# Reading a minibinder interface on a Chloroflexota phosphatase

Our target is a dual specificity protein phosphatase from Chloroflexota, possibly one domain of it.

Target sequence: MNPFHWLFDKFYPLIRFVYERLGGHRWFDKVGPQLWLGGAPTYERDYQFLLDNGITAVLDMRAEREGDRAFYDRHGINYRRLEVLDATVPADPYLSEGADWIDEQIEDGRTVLVHCAKGRGRSATLVAAYMMRHEALPYDECRDLMKEARPLVKLEDRHRRRLEAWHGRTQSGEVKQ

Starting binder: DPEKEFFGAFYKEYYKSLKEEVKNNPYYKEEDLPPEAPEDPSYDAFFDDFLGIDPSDFSPEQMKFIAFLAALIAAA

A model of the two together, with the target as the first chain:
């Protein structure tokens, strides 16, 4: 394990306490009729939350850690992992693959959770990519919808720049990743 | 300022490791990383970029408490 990830795990209970108790935030937030955005399911209560809310597809954006595949298999939850480096903006192939996978799951009648470690950057970027490509929403509207539902979302100029460039490239009639 | 020095030094090493990973991945550019803190990386960058705790989301009293707890965890 990367020593920074080991140290992150040491701070993880503090992060959860700060978000949920001090900030009054939920770990998972509904951002559309079949779409959830959040941090990583970690505690037993997180996995129970997925079941209680009918989440049957999970997109995990973490390069640093794999989700509980046995749990997902046991409960018939489709699990997809896109190994995006922590703290980075997802590169174009991840944006295309993830946005299309989310759309496929939703069209199959599934409710999708998109998550990374904390549900602020990587996963929010992917939800924006889905909304821009498959719901034809401009970036600012995507950001505002997500931020209203999940105040923890932090999309910066670097995220906007990549998302708008990616969308422009794939909207011009070329299907590139 | 021992806590600022500790968290700042930790963040500098963390950020350096991210740059190495991005450098070794042709799909990424350095601009995909958070902006590098200027010359004095504050504990704000440690909390915001590493822990994901945005200081602007909390009162000064809350951040003081959060920083205190972080220091206790680091000392353990």
């Amino acid at each position: 394990m990367n020593p920074f990830h080991w140290l992150f795990d040491k701070f993880y209970p503090l992060i959860r306490f700060v978000y949920e108790r001090l900030g009054g935030h939920r770990w998972f937030d509904k951002v559309g009729p079949q779409l959830w955005l959040g941090g990583a399911p970690t505690y037993e209560r997180d996995y129970q939350f997925l079941l209680d809310n009918g989440i049957t597809a999970v997109l995990d954006m973490r390069a640093e850690r794999e989700g509980d595949r046995a749990f997902y298999d046991r409960h018939g939850i489709n699990y997809r992992r896109l190994e995006v480096l922590d703290a980075t903006v997802p590169a174009d192939p991840y944006l295309s693959e993830g946005a299309d996978w989310i759309d496929e799951q939703i069209e199959d009648g599934r409710t999708v959770l998109v998550h990374c470690a904390k549900g602020r950057g990587r996963s929010a970027t992917l939800v924006a990519a889905y909304m821009m490509r498959h719901e034809a929403l401009p970036y600012d509207e995507c950001r505002d919808l997500m931020k209203e539902a999940r105040p923890l979302v932090k999309l910066e100029d670097r995220h906007r720049r990549r998302l708008e460039a990616w969308h422009g490239r794939t909207q011009s009639g070329e299907v590139k990743q | 300022d021992p806590e600022k020095e500790f968290f700042g030094a930790f963040y500098k090493e963390y950020y350096k490791s991210l740059k190495e990973e991005v450098k070794n991945n042709p799909y990424y550019k350095e601009e995909d990383l958070p902006p590098e803190a200027p010359e004095d990386p504050s504990y704000d960058a440690f909390f915001d970029d590493f822990l994901g705790i945005d200081p602007s989301d909390f009162s000064p009293e809350q951040m003081k408490f959060i920083a205190f707890l972080a220091a206790l965890i680091a000392a353990a």

Nothing here is measured: every structure and outcome is a computed prediction.

## 1. Mutant Y27E/F50Y/A74L

A first note, on Y27E/F50Y/A74L: predicted binding stays about where it is. In the binder's second helix, Y50 keeps the phenylalanine's contacts and adds hydrogen bonds to the backbone of target F4 and F8. In the third helix, L74 settles against target L7 and F11.

Against that, binder loop residue 27 loosens its hold on target P93, binder F65 leaves target F17, and binder I73 loses its backbone hydrogen bond to target K10. Gains and losses may cancel, and we keep the parent sequence.

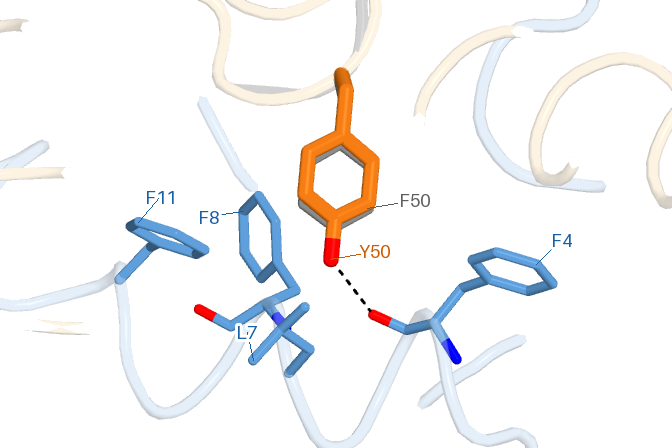
F50Y beside target F4, L7, F8 and F11, with the old side chain gray, the new one orange and target residues blue. Throughout, dashed lines are the polar contacts of just the one model drawn; the text follows the consensus of the predictions, so the two can differ.

## 2. Mutant E13Y

Binding with E13Y is predicted to hold. Glutamate and tyrosine both rest against target F4 from the binder's first helix, so the ring seems to add little. Nonpolar contacts shuffle elsewhere, and binder D49 approaches the like charge of target E156. The parent sequence stays.

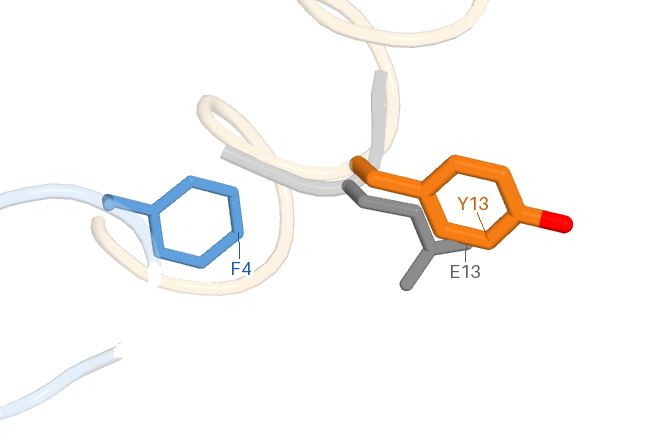
E13Y beside target F4.

## 3. Mutant E31P/F50V/L51R

The E31P/F50V/L51R mutant's predicted affinity decreases sharply, and the binder adopts a different pose. In the parent sequence, F50 lies against target F8, and L51 against target F11 and I15. Now the valine only grazes target V18, the arginine finds no lasting partner, and binder loop position 31 remains peripheral.

Losing that nonpolar packing is a plausible cause, though we cannot separate the three mutations. None is kept.

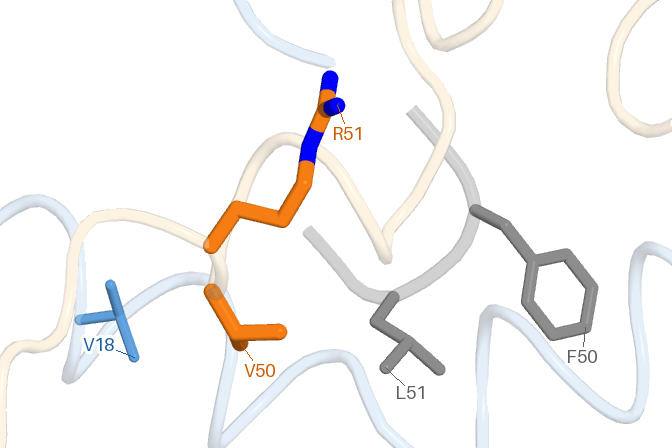
F50V and L51R with target V18, the old binder superimposed on the new pose.

## 4. Mutant F10L

F10L versus the parent sequence: the advantage in predicted binding goes to the mutant. In the first helix, the phenylalanine touches target F4 and L7, while leucine keeps only L7.

Why might less be better? Perhaps a smaller side chain lets the binder settle differently. Its L18 now reaches target A87, its N25 reaches target L85, and its D49 forms a salt bridge with target K154, although contacts with target D86 and F17 lapse. We carry F10L forward.

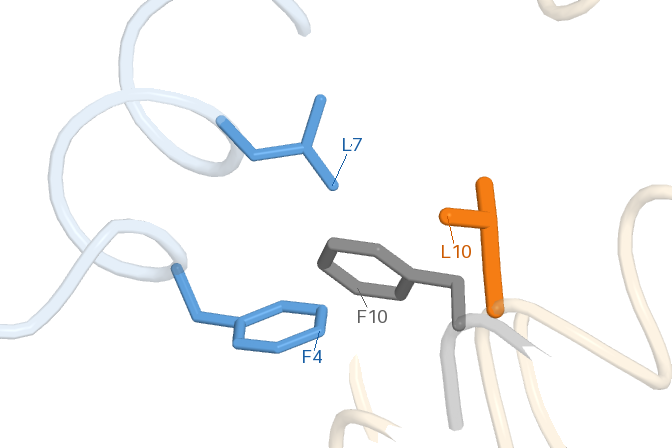
F10L with target F4 and L7.

## 5. Mutant D32E/I53L/A74D

With D32E/I53L/A74D, the complex is predicted to form far less readily. The mutant cannot be placed reliably, so we reason from the parent sequence. There, loop residue D32 hydrogen-bonds through its backbone to target V89 and R158 and pairs with target R162, while binder I53 leans on target V18.

A longer acid or a differently branched side chain could disturb those fits, and D74 would put a charge near target F11. Any of these might be responsible, and all are dropped.

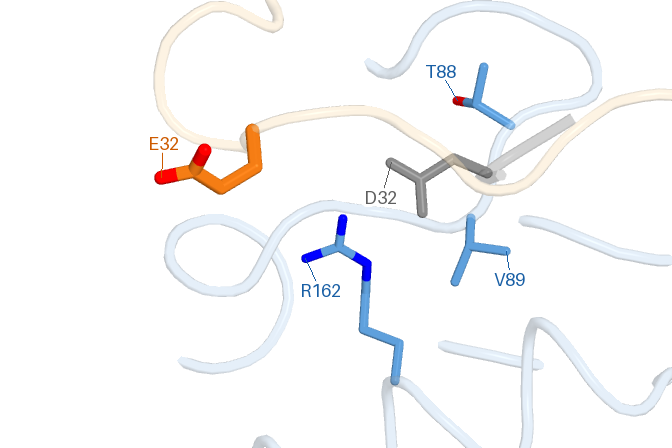
D32E with target T88, V89 and R162, the mutant superimposed on the parent's pose.

## 6. Mutant Y14L

Our annotation for Y14L: probably a much worse binder, by prediction. The tyrosine, in the first helix, lies against target F4, whereas leucine meets target P3 and L7. Its neighbours rearrange too: binder L10 loses target L7, binder S17 loses target F4, and binder L18 changes partners. The large ring may be what keeps this helix aligned, and Y14 stays.

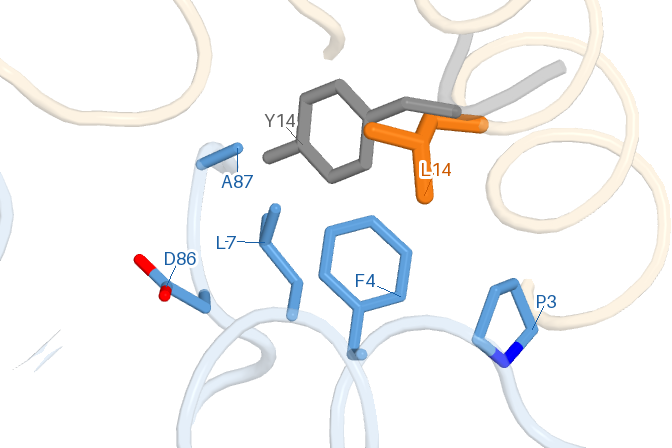
Y14L among target P3, F4, L7, D86 and A87.

## 7. Mutant Y28H

A note on Y28H: modelled binding stays put. In this binder loop, histidine preserves the tyrosine's packing against target L85 and T88, adds target P90, and gives up a hydrogen bond to the L85 backbone. Either ring apparently serves, so the parent sequence is unchanged.

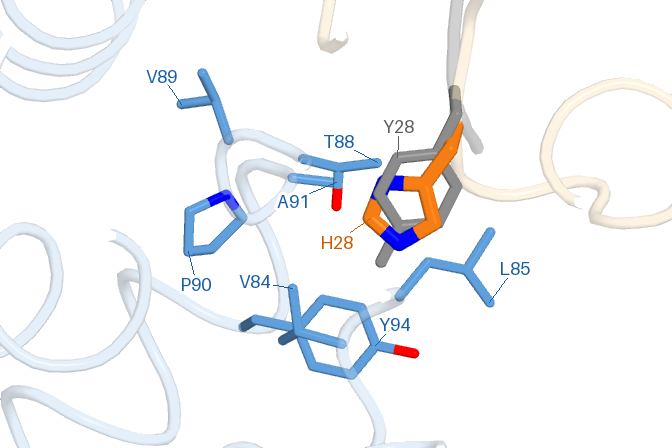
Y28H with target residues including L85, T88 and P90.

## 8. Mutant I66K

Binding with I66K is expected to worsen greatly. From the third helix, isoleucine nestles against target V18 and L22, but lysine makes no stable contact. Binder L51 also loses target F11, and binder F58 loses target L22. This greasy patch likely offers a charged group nothing in return for shedding its water. We keep I66.

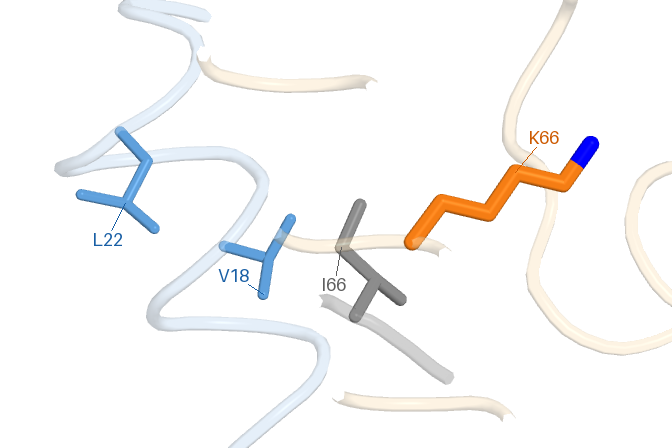
I66K with target V18 and L22.

## 9. Mutant L51I

The L51I mutant's computed affinity decreases. Yet both isomers touch target F11 and I15 from the second helix, and binder I53 even gains target Y19, so the contacts don't explain it. Isoleucine branches closer to the backbone and may suit this helical position less well. L51 remains.

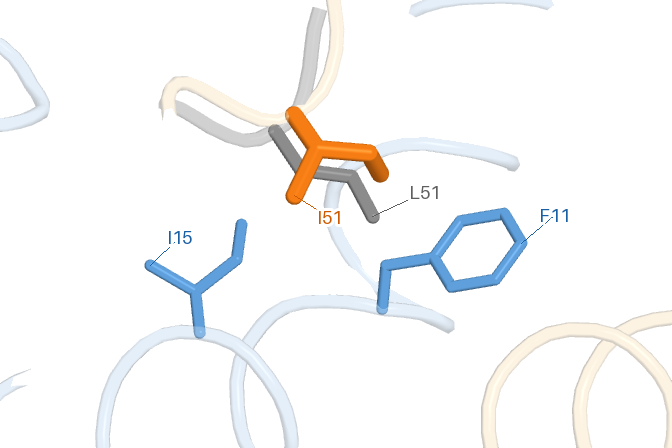
L51I with target F11 and I15.

## 10. Mutant F50I

F50I versus the parent sequence: predicted binding favors the parent by a wide margin. The phenylalanine spans target F4, L7 and F8, and its backbone hydrogen-bonds to target K118. Isoleucine merely brushes F8 and K118. Being nonpolar seems insufficient here without the reach and flat face of a ring, and the mutation is dropped.

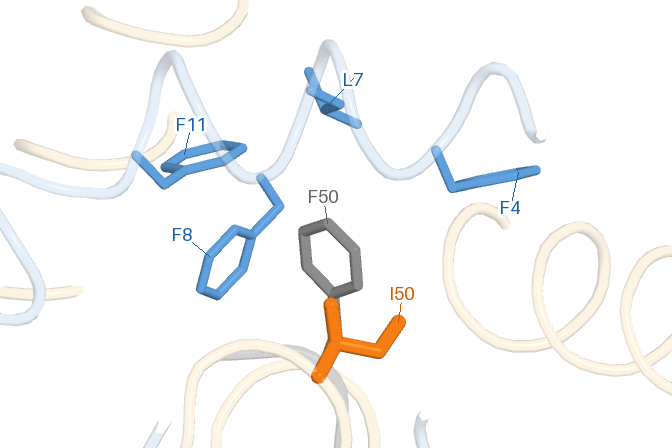
F50I with target F4, L7, F8 and F11.

## 11. Mutant L33F

With L33F, the complex is expected to form less readily. This loop leucine only skims target A87, T88 and R158, and phenylalanine skims R158 alone. New contacts even appear elsewhere, with target N2 and L85, so the interface gives no clear explanation. We retain L33.

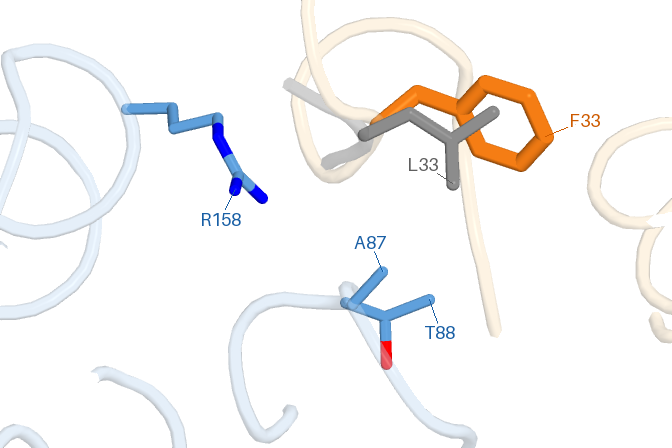
L33F with target A87, T88 and R158.

## 12. Mutant E21S/Y27W/D48W

We annotate E21S/Y27W/D48W as probably a far weaker binder, going by the prediction. In the binder's loop, W27 gains a hold on target P93. But S21, in the first helix, loses the glutamate's hydrogen bond to target N2, and W48, in the second, loses the aspartate's salt bridges to target R120 and K154.

Those charge pairs are a natural suspect, though D48W is never tested alone. The parent sequence stands.

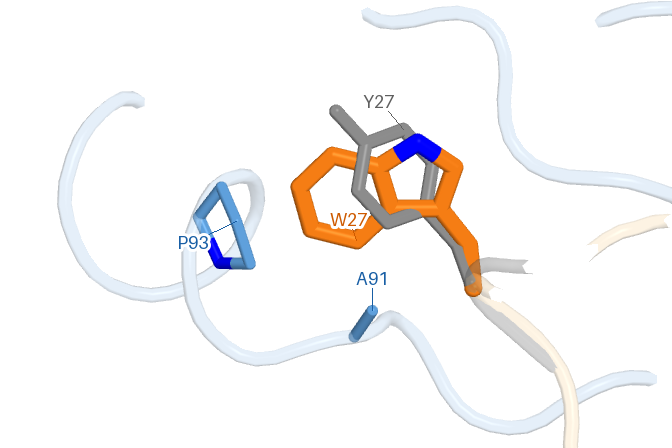
Y27W with target A91 and P93.

## 13. Mutant P41D

A note on P41D: predicted binding goes up. Neither side chain has a steady contact with the target, so the effect looks indirect, perhaps through the geometry of the second helix, where this position sits. Elsewhere, binder Y28 gains a hydrogen bond to the backbone of target E83, and binder F65 regains target F17. P41D joins F10L in the parent sequence.

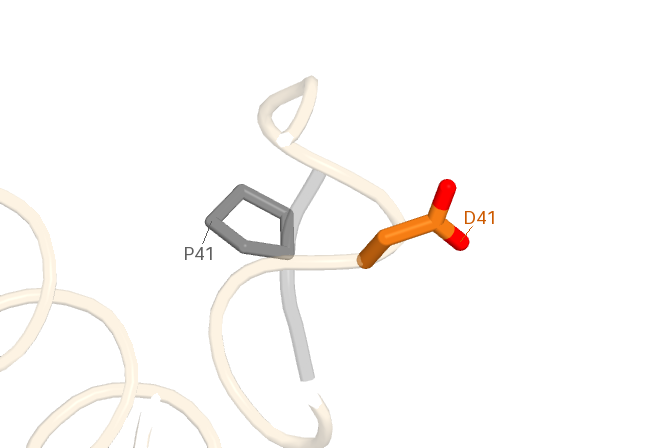
P41D, with no target residue near enough to draw.

## 14. Mutant G8K/F50Y/F58Y

Binding with G8K/F50Y/F58Y is predicted to improve. Binder Y50 keeps the phenylalanine's contacts, extends to target F11, and hydrogen-bonds to the backbone of target F4 and F8. Loop residue Y58 keeps target V18 and L22 but not G23, while binder position 8, in the first helix, has no lasting target contact before or after. Some hydrogen bonds from binder Y28 and I73 disappear.

It is tempting to credit the hydroxyl of Y50. Remember, though, that F50Y also appears in our neutral first mutant, and never alone. All three mutations go forward.

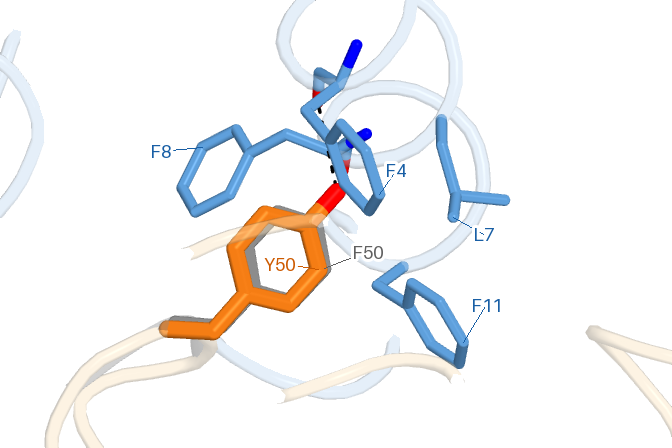
F50Y among target F4, L7, F8 and F11.

## 15. Mutant Y14G

The Y14G mutant's predicted affinity decreases steeply. With no side chain, glycine hardly reaches target F4, and binder Y50 loses its hydrogen bond to that residue's backbone. Glycine may also loosen the helix, but helix-friendly leucine fares badly here too, which points toward the missing tyrosine ring. We keep Y14.

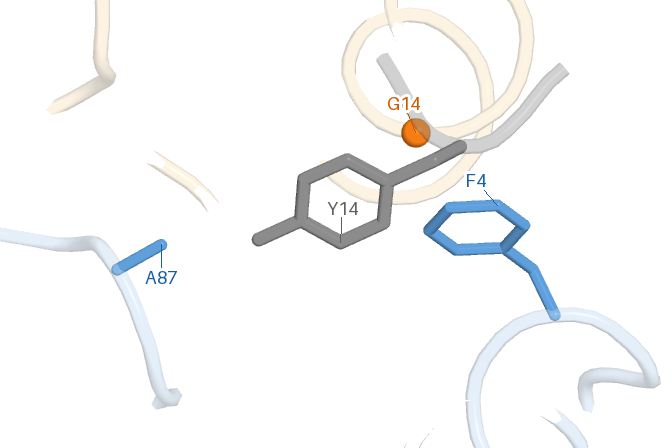
Y14G with target F4 and A87.

## What this target wants from a binder

The best design overall carries G8K/F10L/P41D/F50Y/F58Y. It is predicted to bind far better than the starting binder, with a confidently modelled interface.

Final binder: DPEKEFFKALYKEYYKSLKEEVKNNPYYKEEDLPPEAPEDDSYDAFFDDYLGIDPSDYSPEQMKFIAFLAALIAAA

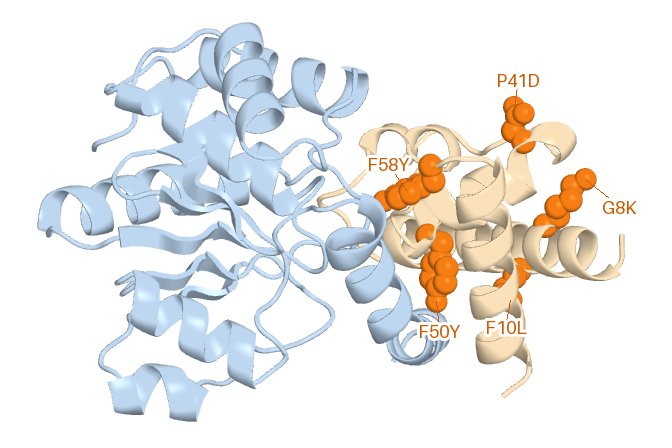
The whole final complex, with the target pale blue, the binder pale orange and side chains that differ from the start as orange spheres.

So what do the predictions favor? First, well-shaped nonpolar side chains along the target's helical stretch from F4 to L22. On the binder, that means tyrosine at 14, an aromatic ring at 50, leucine at 51 and isoleucine at 66. Bigger is not always better, since leucine outranks phenylalanine at binder position 10.

Second, they favor keeping acids opposite the target's basic residues: binder D32 at target R162, and binder D48 at target R120 and K154, though that evidence comes from combined mutations. Against target L85 and T88, binder position 28 accepts tyrosine or histidine. Away from the interface, aspartate is preferred to proline at binder position 41.

Finally, the predictions argue against removing the binder's rings at 14 or 50, placing a charge against the nonpolar patch, as at 66, and assuming that mild swaps such as L51I or L33F come free.